Biochemist: The target is cellulose synthase, with this sequence: MKQEDLQTSTTLDYYRQRQTQPGWQDLVGLLIAGISDNAGDEDKRQFLNLVGEQLACRFPQPAAATVGELEDGLNRLWSGFHWGYVRLTPEATALSLRHCATPAGQSEPVWVSGLAAVLEGAYARWLLDQGGQRHVALRWQQDSAGGEMTFRYENSR

The starting minibinder is: MTEEEIAALSDEELYELAREKAREMYRQRGEDDEEKVDEFARRLAKALREGESVIVGDDPLVRAI

Modelled complex:
């Protein structure tokens, strides 16, 4: 690995951190915590799923013929957001979405569940727009180790 | 669809299936452009014949390769 490549990666990390908006990130964390304190887990999830759906509507993905095309489009978006990246893994009866390097927030368990609920709604809408069906569930697998979150898109019938 | 089911389709049958899926997807997106439908259908049919993993309309599962 060239020294310039390492310095470039460190420079990119610096700018990604500086693009974080102190205050705004804290405010979002407080809003998620307030929802958590005042709503049951399912109501919180449903509300944040709707927020995620609106995110996907605002940042639609081009029509993708393959899973790899969709992954590439999503990662262009995530790179611009500094929200990490996603890997899409097709399985026999499901699509697995592993979202890596998610942004950290205050009150990690509350932040993680809130962010996961937003991503759940966003991924569900993006897959619907690619020809998926509304009845096919997309669900966070309630994992959070190392800033990774796994979602499954699976027809449970 | 399974690899066996796809392999059993003629090229024309596969293309017509891909067109049906493309038209449904673009209609859901609010688009009415047959040129886009045909272009996407060619890409989708090619991906299916080559064994690529796809997202297909009424079957939400990608074909595992």
């Amino acid at each position: 690995m060239k020294q310039e490549d390492l310095q470039t990666s460190t420079t990119l990390d610096y700018y990604r951190q500086r693009q974080t908006q102190p205050g705004w990130q804290d405010l979002v964390g407080l809003l998620i915590a307030g929802i958590s304190d005042n709503a049951g887990d399912e109501d919180k999830r449903q509300f944040l799923n709707l927020v995620g759906e609106q995110l996907a509507c605002r940042f639609p993905q081009p029509a993708a013929a393959t899973v790899g095309e969709l992954e590439d489009g999503l990662n262009r978006l995530w790179s611009g957001f500094h929200w990490g990246y996603v890997r899409l893994t097709p399985e026999a009866t499901a699509l697995s979405l592993r979202h890596c390097a998610t942004p950290a927030g205050q009150s990690e368990p509350v932040w993680v569940s809130g962010l996961a609920a937003v991503l759940e709604g966003a991924y569900a809408r993006w897959l619907l727009d690619q020809g998926g069906q509304r009845h096919v569930a997309l669900r966070w697998q309630q994992d959070s180790a190392g800033g990774e979150m796994t979602f499954r898109y699976e027809n449970s019938r | 669809m399974t690899e066996e089911e796809i392999a059993a389709l003629s090229d024309e049958e596969l293309y017509e299936l891909a067109r049906e899926k493309a038209r449904e997807m673009y209609r859901q997106r609010g688009e009415d452009d047959e040129e886009k439908v045909d272009e996407f259908a060619r890409r989708l049919a090619k991906a299916l014949r080559e064994g690529e993993s796809v997202i297909v309309g009424d079957d939400p599962l990608v074909r595992a390769i």

Structural biologist: Every structure and binding effect we discuss is inferred by computation, not observed.

Biochemist: The first step is F40Y, in the binder's helix 3, where F40 rests on the target's A63, A64 and A65. What happens?

Structural biologist: Predicted binding is essentially unchanged, so the start remains our reference, the best design so far. Tyrosine keeps those contacts and adds a hydrogen bond to target A64's backbone, which may only replace one to water.

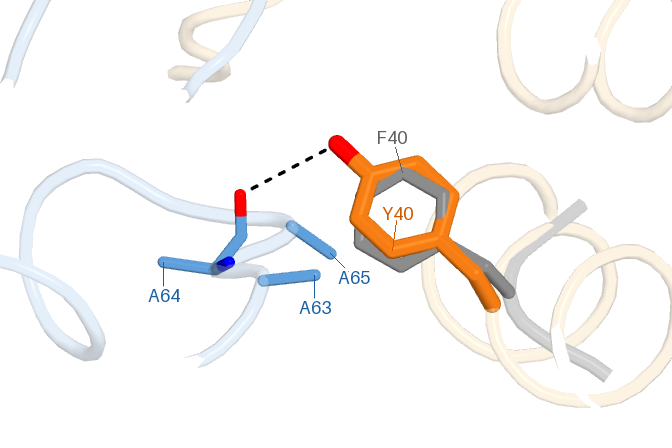
F40Y, with the old side chain gray, the new one orange, and target A63, A64 and A65 blue. Here and below, any dashes link polar atoms that lie close in one sampled model; the text follows the consensus of the predictions, so the two can differ.

Biochemist: And V54F with D58Q, in the binder's tail loop? V54 grazes target A65, T66 and V67, while D58 brushes target Q133.

Structural biologist: A large predicted loss. The binder shifts, with F54 still peripheral and Q58 lacking steady contact. The added bulk apparently finds no pocket, though either mutation could be responsible.

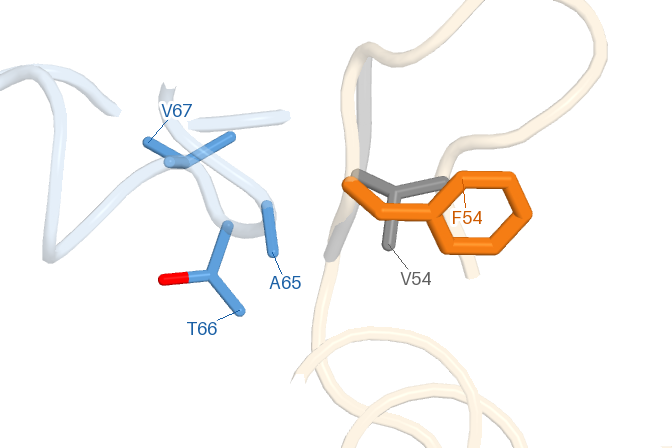
V54F beside target A65, T66 and V67.

Biochemist: What about V56T and V62A, also in the tail? V56 skims target G131, and V62 has no regular partner.

Structural biologist: They give a predicted loss. Neither new residue holds the target. Binder I55 gains contacts and P60 trades target Y153 for G132, which doesn't clearly explain the result.

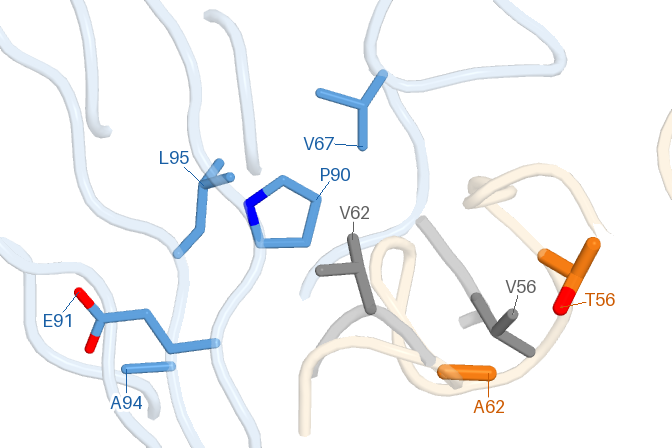
V62A and V56T with target V67, P90, E91, A94 and L95.

Biochemist: A47P changes a helix 3 alanine that lightly touches target T66.

Structural biologist: The predicted loss is large. Proline sits against T66, but binder Y26 leaves target A63. Lacking an amide hydrogen, proline probably disturbs the helix.

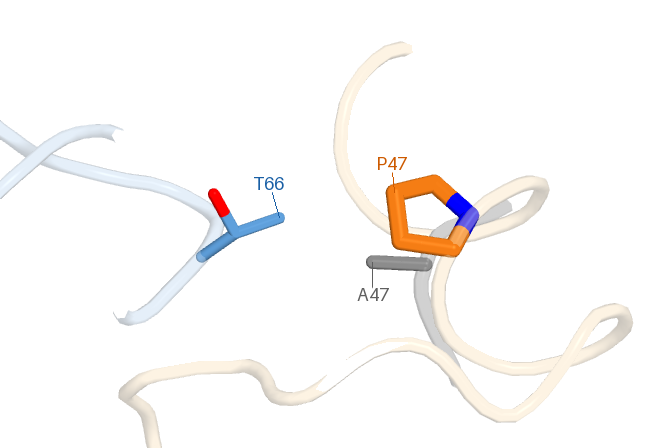
A47P beside target T66.

Biochemist: How do S53G and V54E fare? Binder S53 shares a backbone hydrogen bond with target V67 and leans on V67 and P90. V54 is marginal.

Structural biologist: They bring a large predicted loss, and the binder has no reliable placement. Glycine may loosen the paired backbone, or glutamate may sit poorly near nonpolar residues.

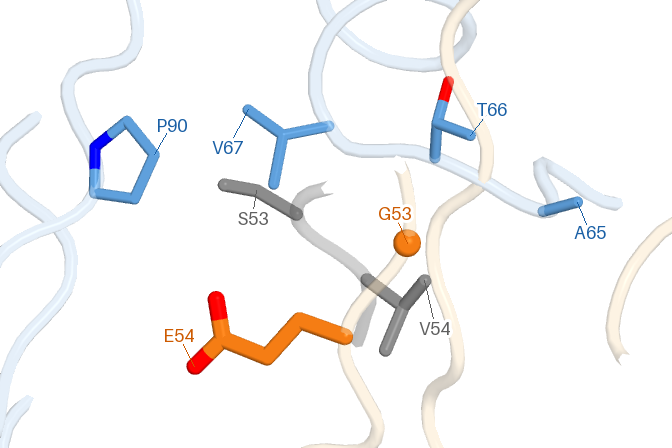
S53G and V54E, overlaid on the reference pose, with target A65, T66, V67 and P90.

Biochemist: R29Q is in helix 2. The arginine hydrogen-bonds to the backbones of target Q61 and D129 and lies against A63 and D129.

Structural biologist: That is a predicted loss. Glutamine only brushes D129, and binder Y26 loses target A63. The shorter side chain probably cannot bridge the two backbones.

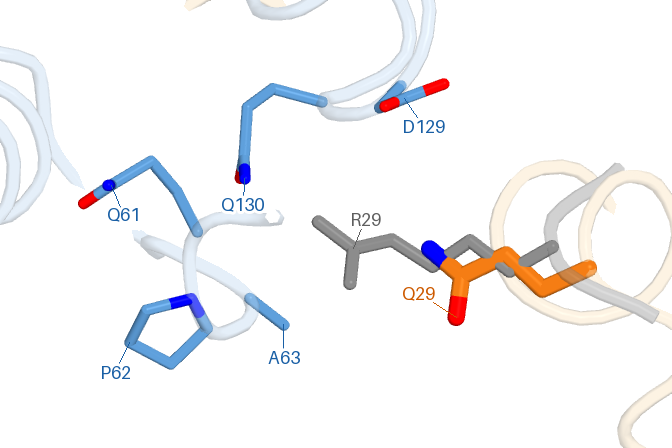
R29Q with target Q61, A63 and D129.

Biochemist: And Q28R with D58G? In helix 2, Q28 hydrogen-bonds to target L128's backbone, while D58 just reaches target Q133.

Structural biologist: A predicted gain, and both enter the reference. R28 bonds to the backbones of target L128 and G132 and rests on L128 and G131, despite the target's positive R134 nearby. G58 forms a backbone hydrogen bond with G131. Arginine's reach and glycine's flexibility could each help.

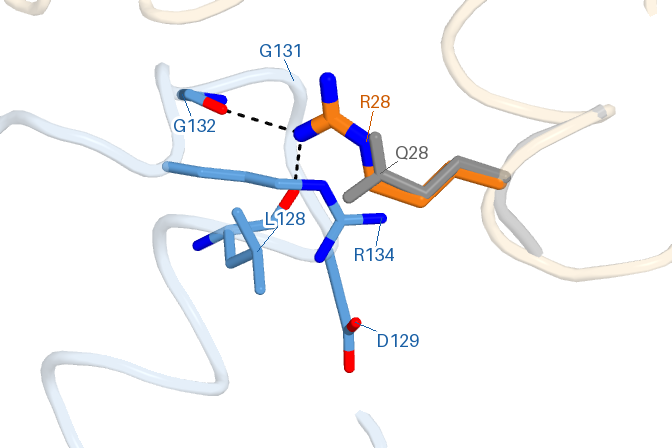
Q28R with target L128, G131, G132 and R134.

Biochemist: Next come M25F and R63E. M25, in helix 2, contacts target A63, Q130 and G131. The tail's R63 has no steady contact.

Structural biologist: Together they cause a large predicted loss. F25 drops G131, E63 stays unengaged, and binder R28 and R29 lose some packing. A rigid ring may fit here less well than flexible methionine, though the charge reversal could also matter.

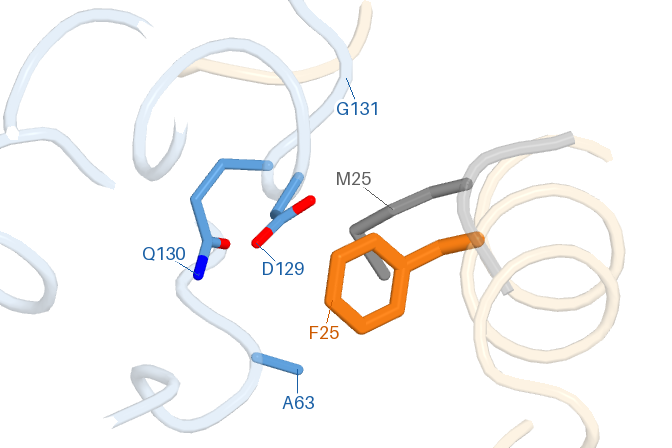
M25F with target A63, D129, Q130 and G131.

Biochemist: What of Y26F with F40V? Y26, in helix 2, touches target A63, and F40 covers target A63 through A65.

Structural biologist: Here the predicted loss is large. F26 keeps its contact, but V40 hardly reaches the alanines. Valine may be too small, although the missing tyrosine hydroxyl could contribute.

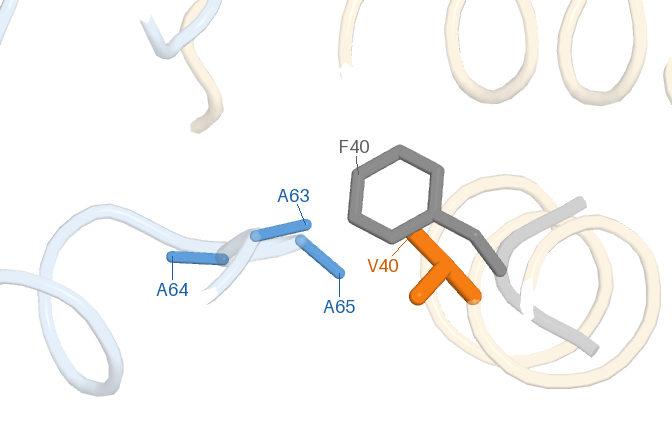
F40V facing target A63, A64 and A65.

Biochemist: R43I comes with V56T. From helix 3, R43 contacts target A65 and forms a salt bridge with E69. V56 skims target Q130 and G131.

Structural biologist: A large predicted loss, with no dependable binding arrangement. Removing the salt bridge is a plausible cause, but V56T also appears in an earlier losing pair.

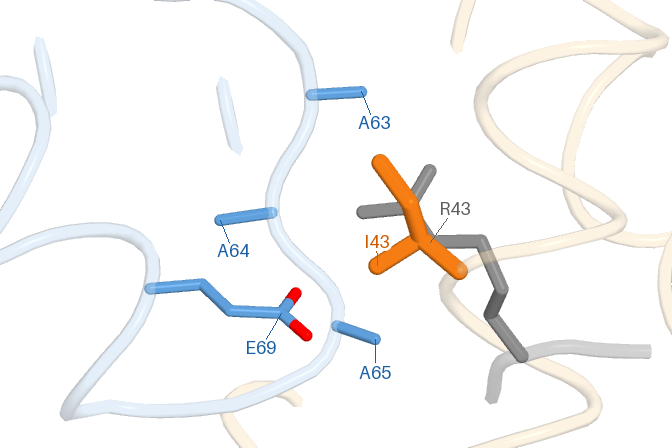
R43I with target A63, A64, A65 and E69.

Biochemist: And R29P, replacing the arginine that links the backbones of target Q61 and D129?

Structural biologist: It produces a large predicted loss, and the binder's position becomes uncertain. Proline cannot donate those hydrogen bonds and may also distort helix 2.

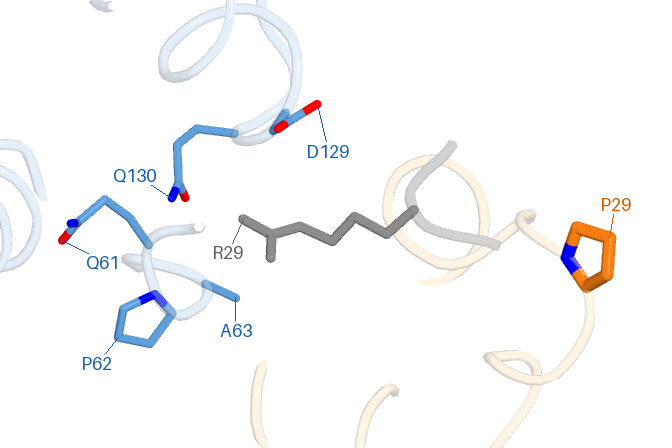
R29P, overlaid on the reference pose, with target Q61, A63 and D129.

Biochemist: R43F and D59Y change the partner of target E69 and a tail residue that grazes target N155.

Structural biologist: The result is a large predicted loss, without a convincing pose. Like isoleucine, phenylalanine cannot form the salt bridge, which suggests the charge matters, though neither step isolates it.

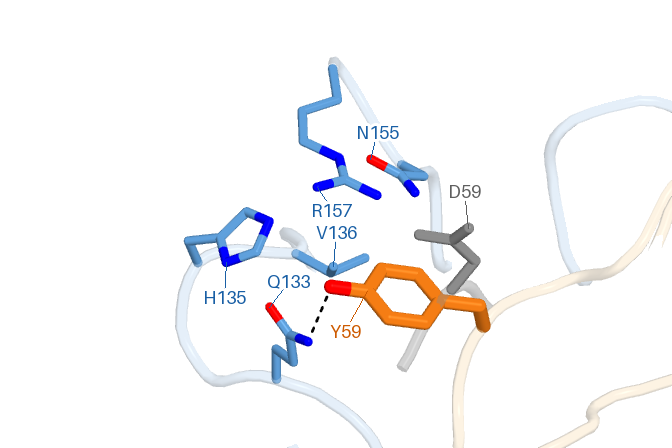
D59Y with target Q133, H135 and N155.

Biochemist: How about R28I with F40M? R28 bonds to target L128 and G132, and F40 lies over the target's three alanines.

Structural biologist: A predicted loss. M40 retains the alanine contacts, while I28 merely rests on target D129. The vanished hydrogen bonds may explain it, as may the missing ring.

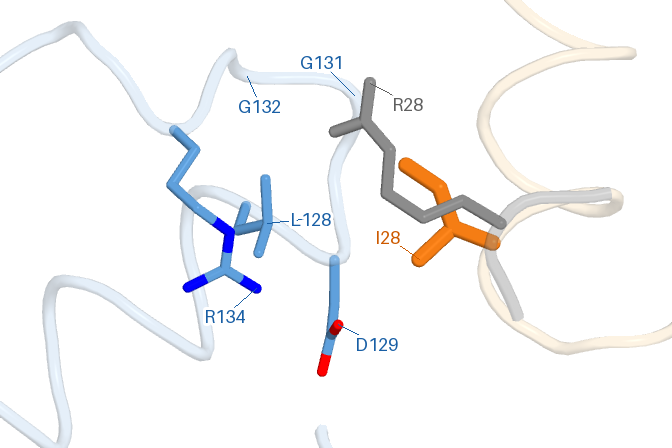
R28I with target L128, D129 and G132.

Biochemist: Then R28H, P60L and R63L? R28 has those same bonds, the tail's P60 brushes target N155, and binder R63 is free.

Structural biologist: This trio gives a predicted loss. H28 touches target L128 and hydrogen-bonds to D129, L60 settles on N155, and L63 finds no partner. Histidine may lack arginine's reach, but the effects are entangled.

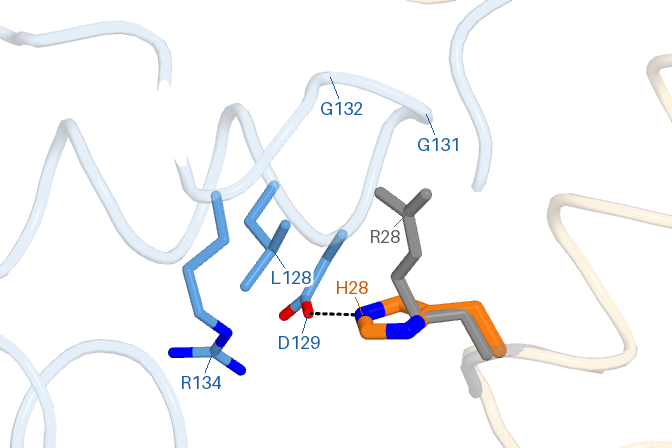
R28H with target L128, D129 and G132.

Biochemist: I55K changes a tail residue nestled among target V67, L70, L127 and Q130.

Structural biologist: It carries a large predicted loss. Lysine makes no lasting contact, the binder moves, and its S53 loses the backbone bond to target V67. This largely hydrophobic patch probably cannot accommodate a charge.

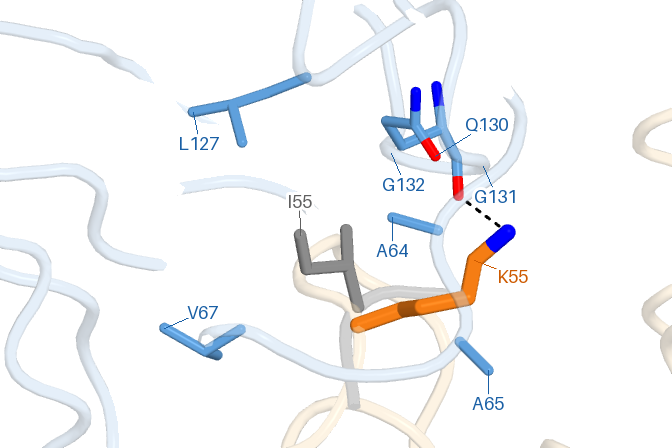
I55K with target V67, L127 and Q130.

Biochemist: What does F40H do, where phenylalanine covers target A63 through A65?

Structural biologist: It yields a predicted gain and joins the reference. Histidine keeps those contacts. Elsewhere, binder R28 gains a bond to target G131's backbone and R43 presses against target E69, while some other packing goes. A smaller, more polar ring may let the binder settle differently, but its own contacts don't explain the gain.

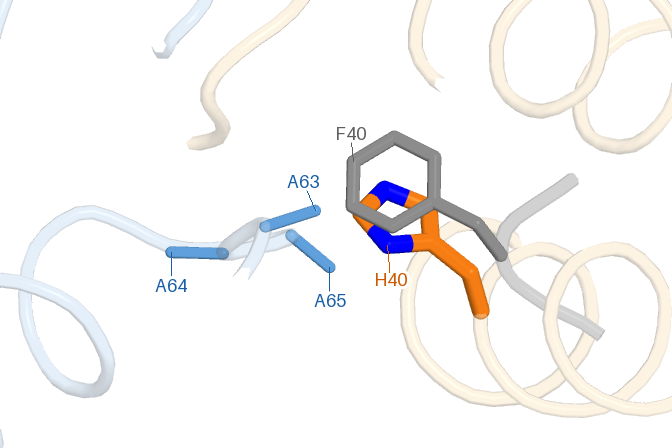
F40H facing target A63, A64 and A65.

Biochemist: Now G57P, L61P and R63F, all in the tail. G57 grazes target Q130 and G131, L61 contacts target L127, Q130 through G132 and Y153, and R63 remains free.

Structural biologist: A predicted gain, so all three are carried forward. F63 nestles among target V67, P90, T93, A94, L95, L127 and Y153, with a backbone bond to A92. P57 meets target G131, and P61 keeps G132 and Y153. The ring probably fills a hydrophobic pocket while the prolines stiffen the tail, though the credit can't be divided.

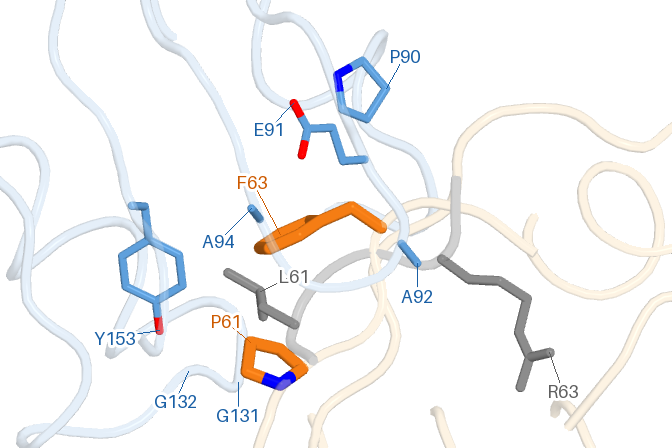
L61P and R63F with target P90, A92, A94, G132 and Y153.

Biochemist: And R43K with V54G? R43 pairs with target E69, and V54 skims target A65 through V67.

Structural biologist: They amount to a predicted loss. Lysine keeps the salt bridge and touches target A65, G54 stays marginal, and binder F63 loses target P90. Arginine's shape may matter beyond its charge, or glycine may slacken the tail.

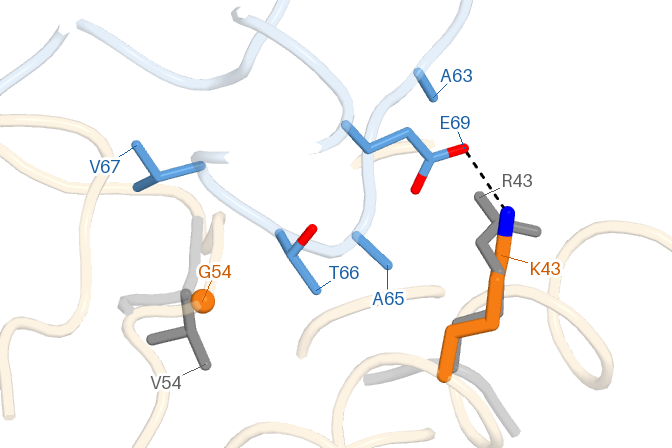
R43K and V54G with target A65, T66, V67 and E69.

Biochemist: What about R28S, S53E and D59I? R28 bonds to target G131 and G132, and S53 to target V67. D59 now contacts target Q133 and hydrogen-bonds to H135.

Structural biologist: That step is a predicted loss. S28 disengages, E53 preserves serine's contacts, and I59 touches target Q133 and V136 without the H135 bond. Lost hydrogen bonds at binder positions 28 and 59 are a likely cause.

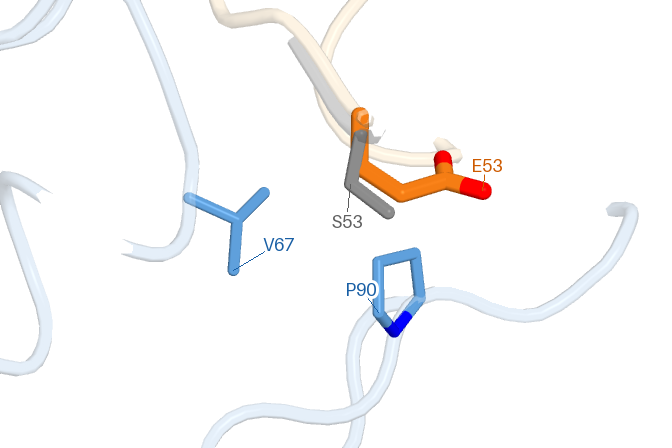
S53E beside target V67 and P90.

Biochemist: Which design comes out best?

Structural biologist: The one carrying Q28R, F40H, G57P, D58G, L61P and R63F, a large predicted gain over the start, with a confidently modelled interface: MTEEEIAALSDEELYELAREKAREMYRRRGEDDEEKVDEHARRLAKALREGESVIVPGDPPVFAI

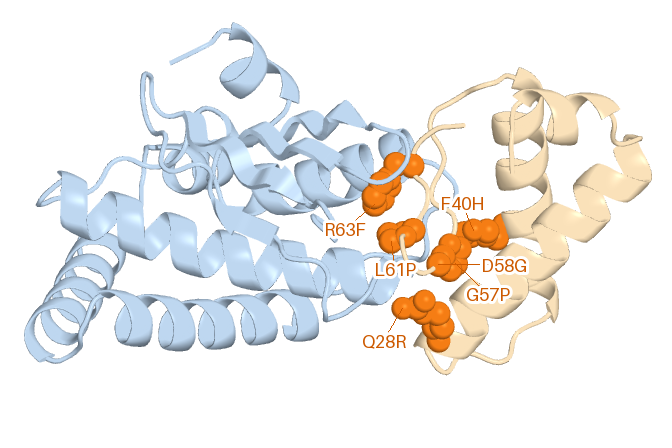
The final complex, with the target pale blue, the binder pale orange and side chains that differ from the start as orange spheres.

Biochemist: So what does this target want from a binder?

Structural biologist: The predictions favor long hydrogen-bond donors on helix 2, with R28 and R29 reaching the target's backbone while M25 and Y26 rest on target A63. On helix 3 they favor a ring at position 40 over the target's alanines, histidine being the best tried, and arginine at 43 opposite target E69.

In the tail, they favor S53 pairing with target V67's backbone, hydrophobic I55 against target V67 and L70, and aromatic F63 in the pocket around target L95, L127 and Y153. Between these, binder P57, G58, D59 and P61 follow the target loop running from G131 to H135. Several of these preferences rest on combined mutations.

The predictions disfavor proline at helical positions 29 and 47, lysine at 55 and a shorter donor at 29. Less certainly, they also argue against replacing R28 or R43, a ring at 25, a small side chain at 40, and glycine at 53 or 54.